User: The most distinctive feature of this site is a phenylalanine in a target loop, with the binder gathered around it. What are the two proteins?

Model: The target is a bacterial DUF3347 domain-containing protein, and the binder is a nanobody, numbered straight along its chain. Everything here, structures and effects alike, is computed at the binding interface, not measured, so real binding remains unknown.

Target: MKTIKIYVPLSFILGLIFTSCQTKTQAPKVKEAEPEVAIIEEISPKLTDVNAVFKSQITEVYQAYNQLKDALVASDSALAVIGANAVLTNLNKVDMGLLTQPEAHQVWMTEKPLLAKTLNELIKSTTLESQRALFLQISNNMINLIENFGTSEKVMVQFCPMADDFKGGFWLSKDSAIKNPYFGSKMMTCGSTKKIVNP

Starting nanobody: EVQLVESGGGLVQAGGSLRLSCAASGFISSDYIMTWYRQAPGKEREWVAAILAKGRTSYADSVKGRFTISRDNSKNTVYLQMNSLKPEDTAVYYCNVGRFIGSSYEPLYWGQGTQVTVSS

Structure prediction before any mutation:
Amino acid sequence: MKTIKIYVPLSFILGLIFTSCQTKTQAPKVKEAEPEVAIIEEISPKLTDVNAVFKSQITEVYQAYNQLKDALVASDSALAVIGANAVLTNLNKVDMGLLTQPEAHQVWMTEKPLLAKTLNELIKSTTLESQRALFLQISNNMINLIENFGTSEKVMVQFCPMADDFKGGFWLSKDSAIKNPYFGSKMMTCGSTKKIVNP
Amino acid sequence: EVQLVESGGGLVQAGGSLRLSCAASGFISSDYIMTWYRQAPGKEREWVAAILAKGRTSYADSVKGRFTISRDNSKNTVYLQMNSLKPEDTAVYYCNVGRFIGSSYEPLYWGQGTQVTVSS
Repeated sequence: MKTIKIYVPLSFILGLIFTSCQTKTQAPKVKEAEPEVAIIEEISPKLTDVNAVFKSQITEVYQAYNQLKDALVASDSALAVIGANAVLTNLNKVDMGLLTQPEAHQVWMTEKPLLAKTLNELIKSTTLESQRALFLQISNNMINLIENFGTSEKVMVQFCPMADDFKGGFWLSKDSAIKNPYFGSKMMTCGSTKKIVNP
Repeated sequence: EVQLVESGGGLVQAGGSLRLSCAASGFISSDYIMTWYRQAPGKEREWVAAILAKGRTSYADSVKGRFTISRDNSKNTVYLQMNSLKPEDTAVYYCNVGRFIGSSYEPLYWGQGTQVTVSS
């Protein structure tokens, strides 16, 4: 039997310091260990010095992605097609000519064609089941974009270990509340935030 | 028609352990999934752990390493062993049986719940 993979392998991180409310008590702390509560890693985008206009364009792709995600949370296959079209439209507006770093160019040249292909497949899909399968791949590619380039917003990387035949499925969200796009109302709260990508 | 009865809840000190049971009457399916959920006062129901008929398991991050789900098919019973309990584990714990129809999960039956209270 395969054990369930926690998709945030503790990476042994971190964090931390959500110690916000310890103000009176005590003894600050740090962290932990005993509690095997998953630590929510906060990261900055991997690529620094990204052109501000490019980052704004990525932010618009991400905002459209949230429309697609929310359609799947609502189990609305027609709205998912509309959301996927919005993502593709914004993806095509991104000006890679604003990238000056070779690594940034490589990330874009890798992820954009994969996103475009999978988004076009989703747009042609008529069933919620196929849309959610494609959304899993779209989410993985979006996570790579966001972790490399960032957006103007704090972005949460969320995960449900029951998705994809218990292999798990990731998605991005602007909200800490878990609203599951793979199951919708059938399992709305399956998930947790694994990572936060800061602006 | 299947009925699910949870038992094993109670009051326990932080750091302690409890073992919940969920017994199903008359339920037999090779493709079912048994799931534990919990609901603290004023909060939404939260998924906790799941086990497939073939024994593969899945856990919420908040309980992984502390909770273990298991099943005894001869008794139509699933268990949740809860160790290293924390006050935030205080909730009513619900057993659910469901199945995938295609890629869609269908929750078929719910138990009435058992209270777990963890004092600090």

User: Which parts of the nanobody meet that phenylalanine?

Model: It is the target's Phe166. Around it sit the binder's Ile33 in CDR1, Ala50, Leu52, Arg56 and Ser58 in CDR2, and Phe100 in CDR3. Further out, two charged pairs help: binder Asp61 with target Lys194, and binder Glu106 with target Lys186. Binder Tyr105 rests against target Phe183 and Met187.

User: Start in CDR2. What does serine in place of Leu52 do?

Model: Leu52 lies against target Phe166, a greasy side chain on a greasy ring. Even so, the swap is predicted to be beneficial, and this mutant becomes the running best. Ser52 still touches Phe166, while the pose shifts so that Ser58 reaches target Pro161 and Phe100 reaches Met162. Perhaps the smaller side chain lets its neighbors settle closer.

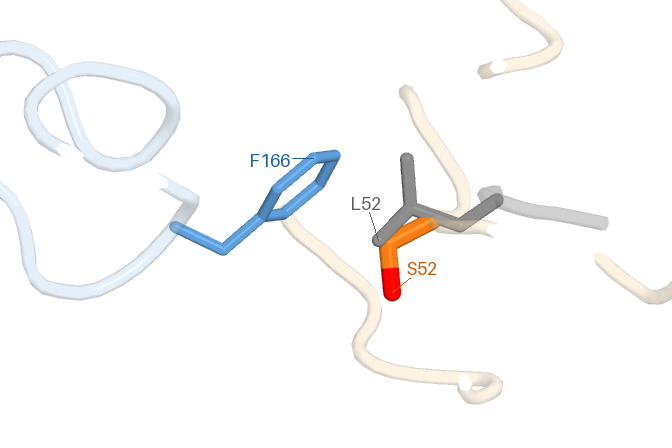
Serine in place of Leu52 beside target Phe166, with the old side chain in gray, the new one in orange and the target in blue. In every panel, a dashed line is a polar contact in that particular model; the text counts only contacts that most of the models share.

User: Now CDR3, with two swaps: tyrosine in place of Ser103 and methionine in place of Tyr105.

Model: Ser103's side chain hydrogen-bonds to the backbone of target Glu129, and Tyr105 packs against Phe183 and Met187. Together the swaps are expected to hurt, so the running best stays. The prediction gives no reliable placement for either new residue. Tyrosine's bulk at 103 may be one problem, but the pair can't be separated.

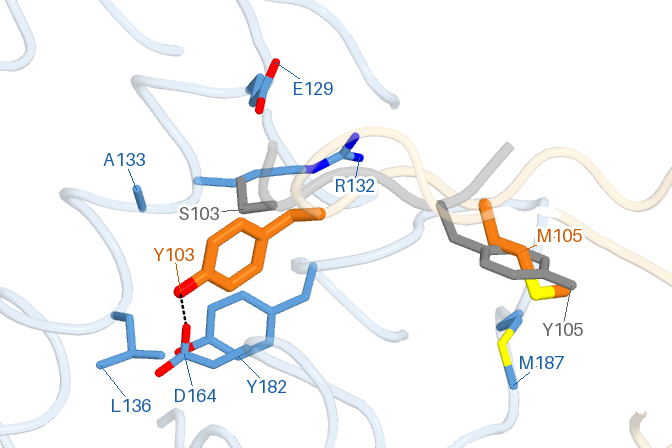
Tyrosine in place of Ser103 and methionine in place of Tyr105, near target Glu129, Arg132 and Met187.

User: And valine in place of Ser103, alone?

Model: The residue at stake is again the serine bonded to Glu129's backbone. This swap is predicted to be neutral, and the running best is kept. Val103 loses the hydrogen bond but packs against Glu129, so one modest contact probably stands in for another.

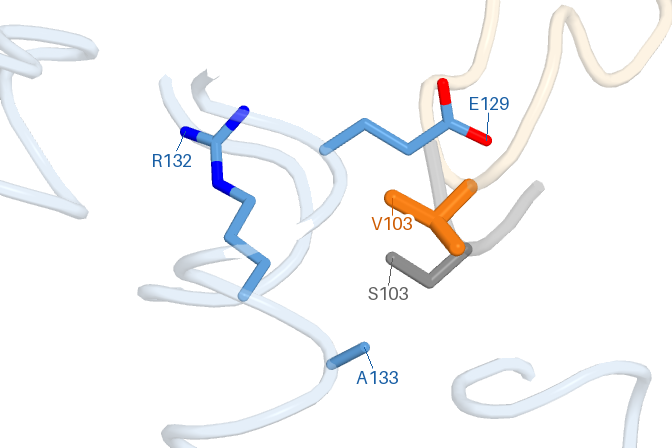
Valine in place of Ser103, near target Glu129, Arg132 and Ala133.

User: Back in CDR2, what about methionine in place of Ile51?

Model: Ile51 only grazes target Phe166. Still, predicted affinity decreases, and the mutant is dropped. Met51 makes the same slight contact, but the pose moves: Phe100 loses Met162, and Ser103 loses its hydrogen bond to Glu129. The longer, more flexible side chain may be disturbing the loop around it.

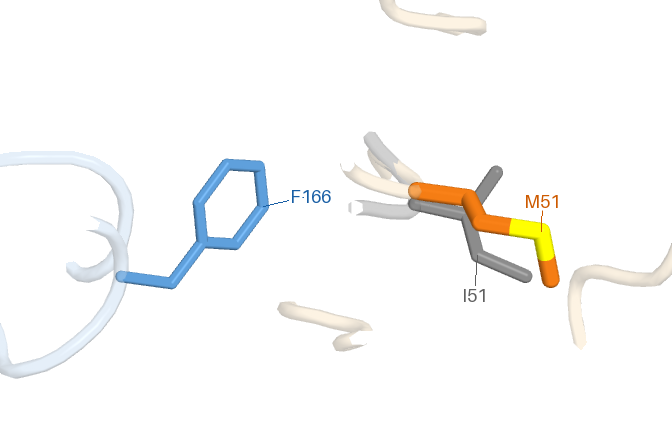
Methionine in place of Ile51, near target Phe166.

User: Next, three swaps at once: proline in place of Arg56, glycine in place of Ser58 and threonine in place of Pro107.

Model: In CDR2, Arg56 hydrogen-bonds to the backbone of target Asp165 and lies along Phe166, while Ser58 touches Pro161 and Phe166. In CDR3, Pro107 packs against Lys186. The mutant is predicted to be strongly deleterious, and the running best stands. None of the new residues has a dependable position. Proline can't replace arginine's side-chain hydrogen bond, which may contribute, though the three swaps can't be told apart.

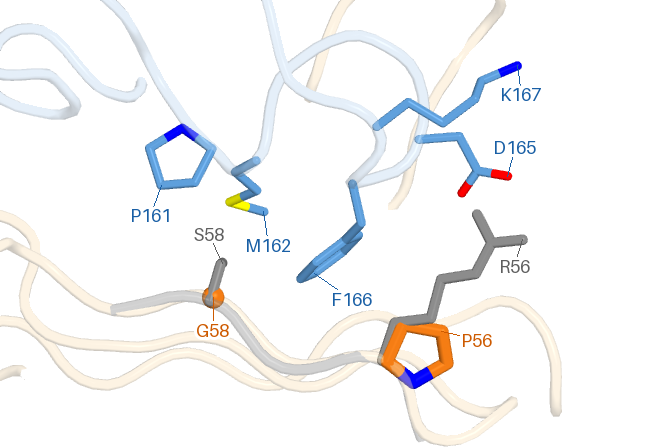
Proline in place of Arg56 and glycine in place of Ser58, laid onto the earlier design's pose near target Asp165, Phe166 and Pro161.

User: Try position 103 once more, with threonine in place of Ser103.

Model: Ser103 still holds Glu129's backbone through its side chain. Little changes with threonine: the swap is predicted to be neutral, and it isn't carried forward. Thr103 packs against Glu129 and hydrogen-bonds to it through the binder's own backbone. Like valine, it is only slightly larger than serine, which may be why the site accepts it.

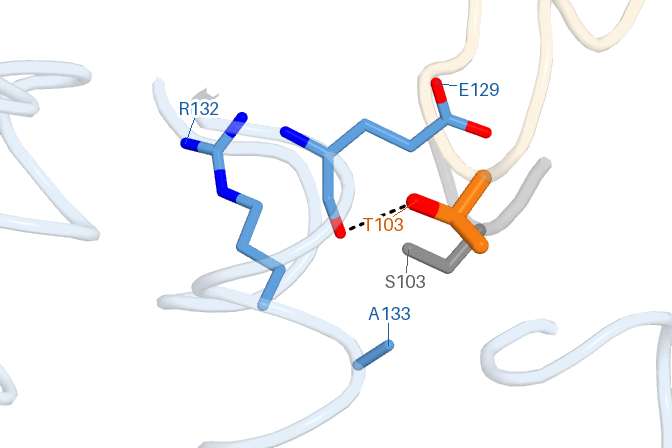
Threonine in place of Ser103, near target Glu129, Arg132 and Ala133.

User: What if leucine returns in place of Ser52, with asparagine in place of Ser58 and valine in place of Ile101?

Model: Ser52 and Ser58 both touch Phe166, and Ser58 also meets Pro161. Ile101, in CDR3, just brushes Glu129. Predicted affinity decreases sharply, so this mutant is set aside. No new side chain is placed with confidence. Leucine was already the poorer choice at 52, but that alone may not account for so large a drop, and the contacts don't explain the rest.

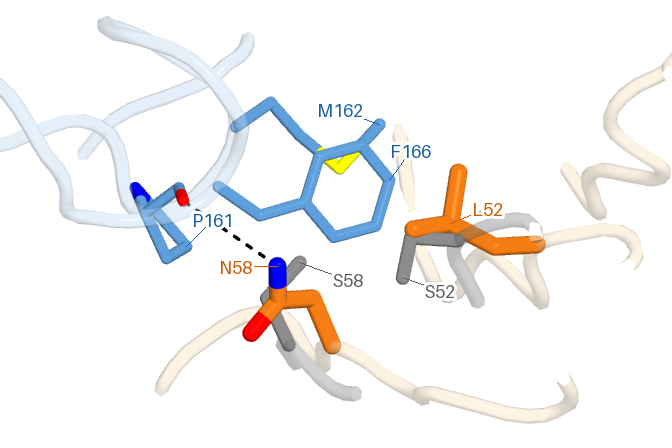
Leucine in place of Ser52 and asparagine in place of Ser58, near target Pro161, Met162 and Phe166.

User: Another three: alanine in place of Ser58, valine in place of Ile101 and valine in place of Ser103.

Model: The old residues are Ser58 on Pro161 and Phe166, Ile101 barely at Glu129, and Ser103 bonded to Glu129's backbone. The combination is predicted to be beneficial and becomes the running best, with all three swaps carried forward. Ala58 keeps both of its predecessor's contacts, Val103 packs against Glu129, and Val101 has no steady partner. Valine at 103 was neutral alone, so the gain probably needs one or both of the others. Alanine may suit the greasy surroundings at 58, but no mutant isolates it.

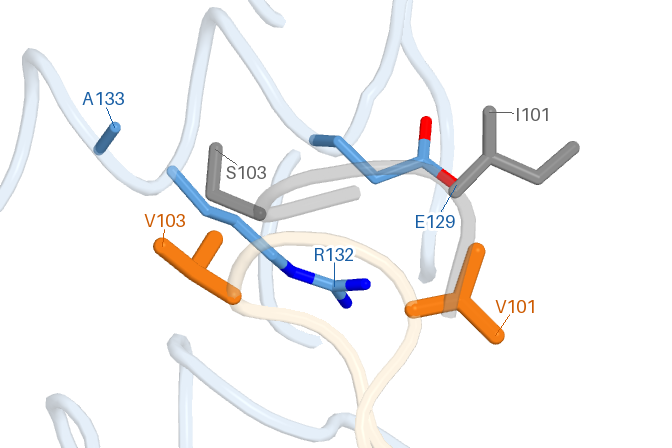
Valine in place of Ile101 and valine in place of Ser103, near target Glu129, Arg132 and Ala133.

User: If a greasy residue sits well at 58, how about isoleucine in place of Ala58?

Model: Ala58 touches Pro161 and Phe166. The larger side chain is expected to hurt badly, and alanine stays. Ile58 actually adds a contact with Met162, and CDR3 picks up new ones as well, but the pose shifts and Trp47 loses its backbone hydrogen bond to target Thr189. The likeliest reason is size: isoleucine seems too bulky for this spot.

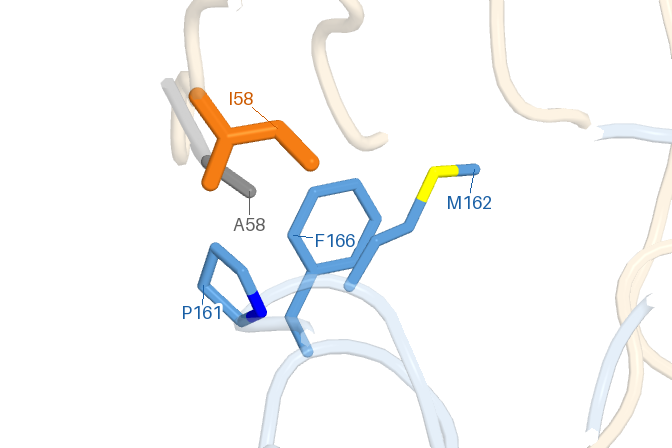
Isoleucine in place of Ala58, near target Pro161, Met162 and Phe166.

User: And leucine in place of Ser52 together with asparagine in place of Ala58?

Model: Both old residues lie against Phe166, and Ala58 also meets Pro161. This mutant is predicted to be strongly deleterious, leaving the running best unchanged. Neither new side chain settles into a trustworthy position. Both are larger than what they replace, so crowding is a fair guess, but the mutant doesn't show which one matters more.

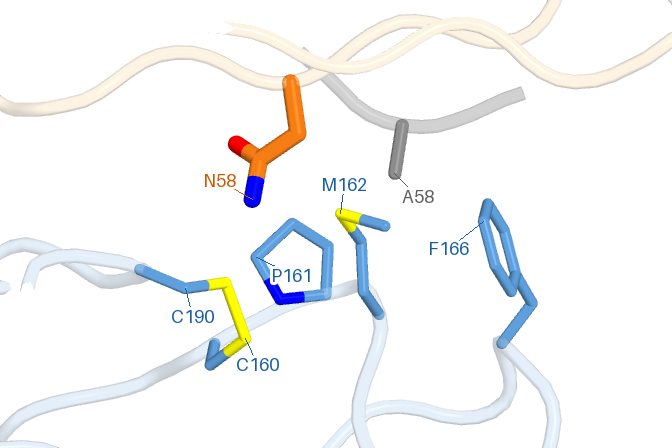
Asparagine in place of Ala58, near target Pro161, Met162 and Phe166.

User: Two valines next: one in place of Ile33, one in place of Ala50.

Model: Ile33 packs on Phe166, and Ala50 touches both Met162 and Phe166. Predicted affinity decreases by a wide margin, and the mutant is rejected. The new valines have no confident placement. One trims a side chain and the other enlarges one, so the fit around Phe166 may suffer from either change or both.

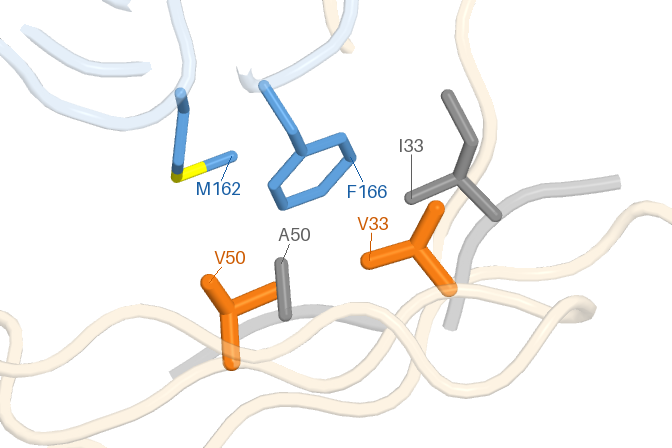
Valine in place of Ala50 and valine in place of Ile33, near target Met162 and Phe166.

User: Now asparagine in place of Tyr59, arginine in place of Ser104 and glutamate in place of Tyr105.

Model: Tyr59 skims Pro161, and Ser104 lightly touches Arg132 and Phe183. Tyr105 does more, packing on Met162, Phe183 and Met187. The trio is expected to hurt, and the running best holds. Asn59 still skims Pro161, Arg104 comes near Lys186, and Glu105 has no steady contact. The pose shifts too, costing Phe100 its hold on Met162 and Phe166. A charged glutamate is a poor stand-in for an aromatic ring among greasy residues, though the other swaps may share the blame.

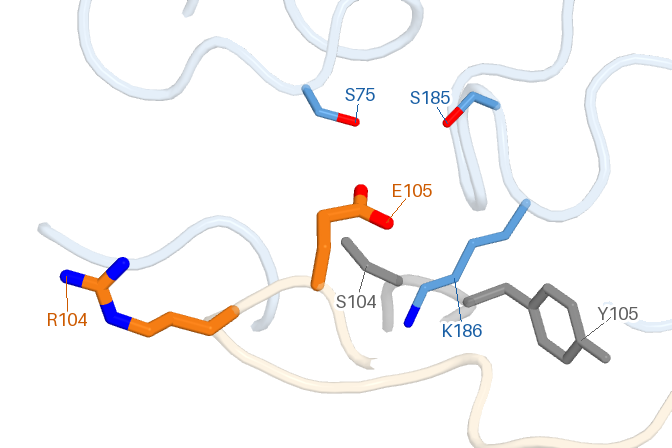
Glutamate in place of Tyr105 and arginine in place of Ser104, with the old binder laid onto the new pose near target Lys186, Ser185 and Ser75.

User: What about phenylalanine in place of Thr35 and aspartate in place of Pro107?

Model: Thr35, at the end of CDR1, has no steady target contact, while Pro107 packs against Lys186. The pair is predicted to be severely deleterious and goes no further. Neither new residue is placed reliably. Aspartate might have been expected to attract Lys186, so charge doesn't explain the loss. The much larger side chain at 35 may upset the nanobody itself, but that is only a guess.

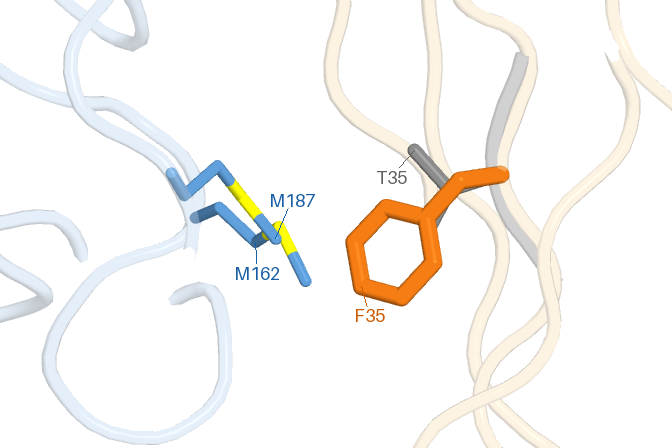
Phenylalanine in place of Thr35, laid onto the earlier design's pose near target Met162 and Met187.

User: Next, aspartate in place of Ser30 and tyrosine in place of Phe100.

Model: Ser30, in CDR1, has no steady contact. Phe100 packs on Met162, Asp165, Phe166 and Phe183. Predicted affinity increases, and both swaps enter the running best. Tyr100 gives up Phe183 but keeps the other three, and its side chain adds a hydrogen bond to Met162's backbone. That polar gain on a retained aromatic ring may explain the benefit. Asp30 still touches nothing steadily, and its share is unknown.

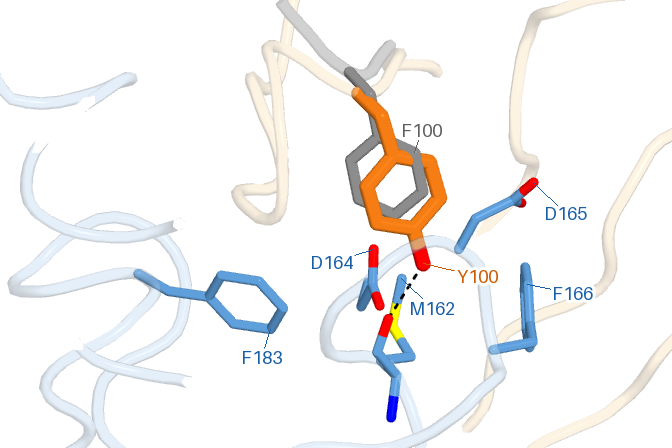
Tyrosine in place of Phe100, near target Met162, Asp165, Phe166 and Phe183.

User: Does that hold if phenylalanine returns in place of Tyr100, with arginine in place of Ser52 and alanine in place of Gly102?

Model: Tyr100 has the contacts just described, Ser52 touches Phe166, and Gly102 barely meets Glu129. Overall, the mutant is predicted to be neutral, and the running best remains. Phe100 regains Phe183 but loses the hydrogen bond. Arg52 forms a salt bridge with Asp165 while staying on Phe166, and Ala102 packs on Glu129. Meanwhile, binder Glu106 comes close to Glu129, a like-charge pairing. Gains and losses may cancel, so tyrosine's own value at 100 stays unsettled.

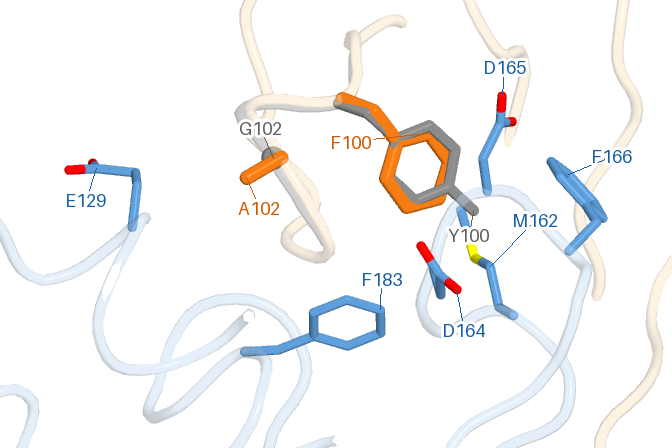
Phenylalanine in place of Tyr100 and alanine in place of Gly102, near target Met162, Phe166, Phe183 and Glu129.

User: And asparagine in place of Ser104 with lysine in place of Pro107?

Model: Ser104's side chain now hydrogen-bonds to the backbone of target Tyr182 and packs on Phe183. Pro107 rests on Lys186. The two swaps are predicted to be strongly deleterious, so neither is kept. Asn104 bonds to Arg132 instead, and Lys107 hardly touches Ser185 and Lys186. Elsewhere, Tyr37 loses its bond to Lys186's backbone, and Trp47 loses its own to Thr189. Lysine facing lysine is unfavorable and may contribute, but the swaps aren't separated.

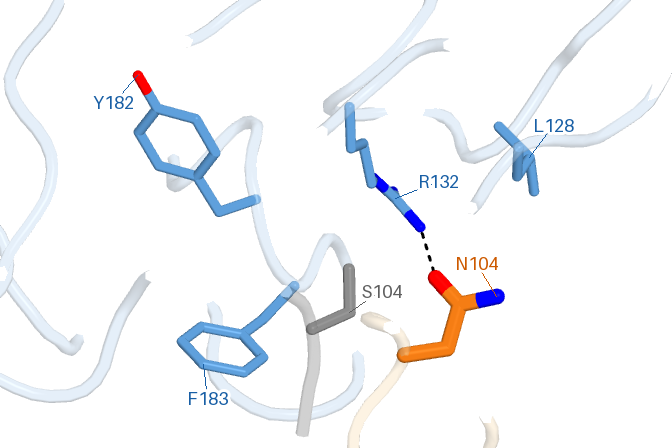
Asparagine in place of Ser104, near target Arg132, Tyr182 and Phe183.

User: So which design ends up on top?

Model: The one carrying Asp30, Ser52, Ala58, Tyr100, Val101 and Val103. It is predicted to be far better than the starting nanobody, with a confidently modelled interface.

Best design: EVQLVESGGGLVQAGGSLRLSCAASGFISDDYIMTWYRQAPGKEREWVAAISAKGRTAYADSVKGRFTISRDNSKNTVYLQMNSLKPEDTAVYYCNVGRYVGVSYEPLYWGQGTQVTVSS

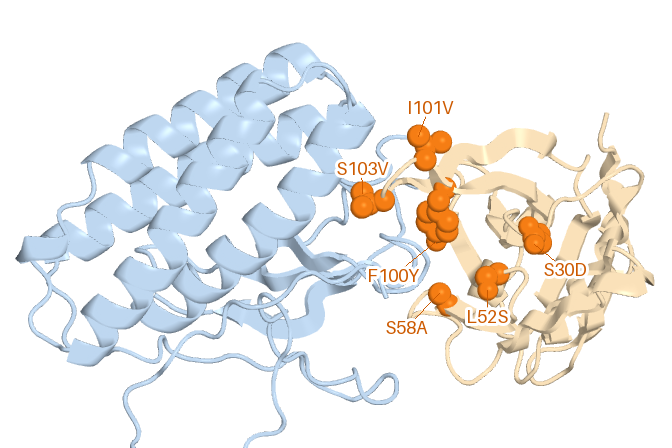
The whole complex, with the target in pale blue, the binder in pale orange and the side chains that differ from the start as orange spheres.

User: What, then, does this target want from a binder?

Model: Above all, a close fit around Phe166. The predictions favor small residues at 52 and 58: serine beats leucine at 52 on its own, and isoleucine at 58 is costly on its own. Arginine at 52 is tolerated in a mixed mutant, perhaps because it reaches Asp165. Ile33, Ala50 and Arg56 look worth keeping, though their replacements were only tried in combinations. Ile51 should stay, since methionine alone hurts.

In CDR3, position 100 wants an aromatic ring; tyrosine over phenylalanine is a reasonable but unproven choice. At 103, serine, threonine and valine are about equal, while tyrosine appears only in a losing pair. Tyr105 suits the greasy patch of Met162, Phe183 and Met187, and both mutants that replace it do worse. Ser104 and Pro107 are also best left alone, with the same doubt about combined swaps.

At the edges, Asp61 facing Lys194 and Glu106 facing Lys186 supply matching charge, though neither was varied. What to avoid is bulk at 58, added positive charge near Lys186, and negative charge near Glu129.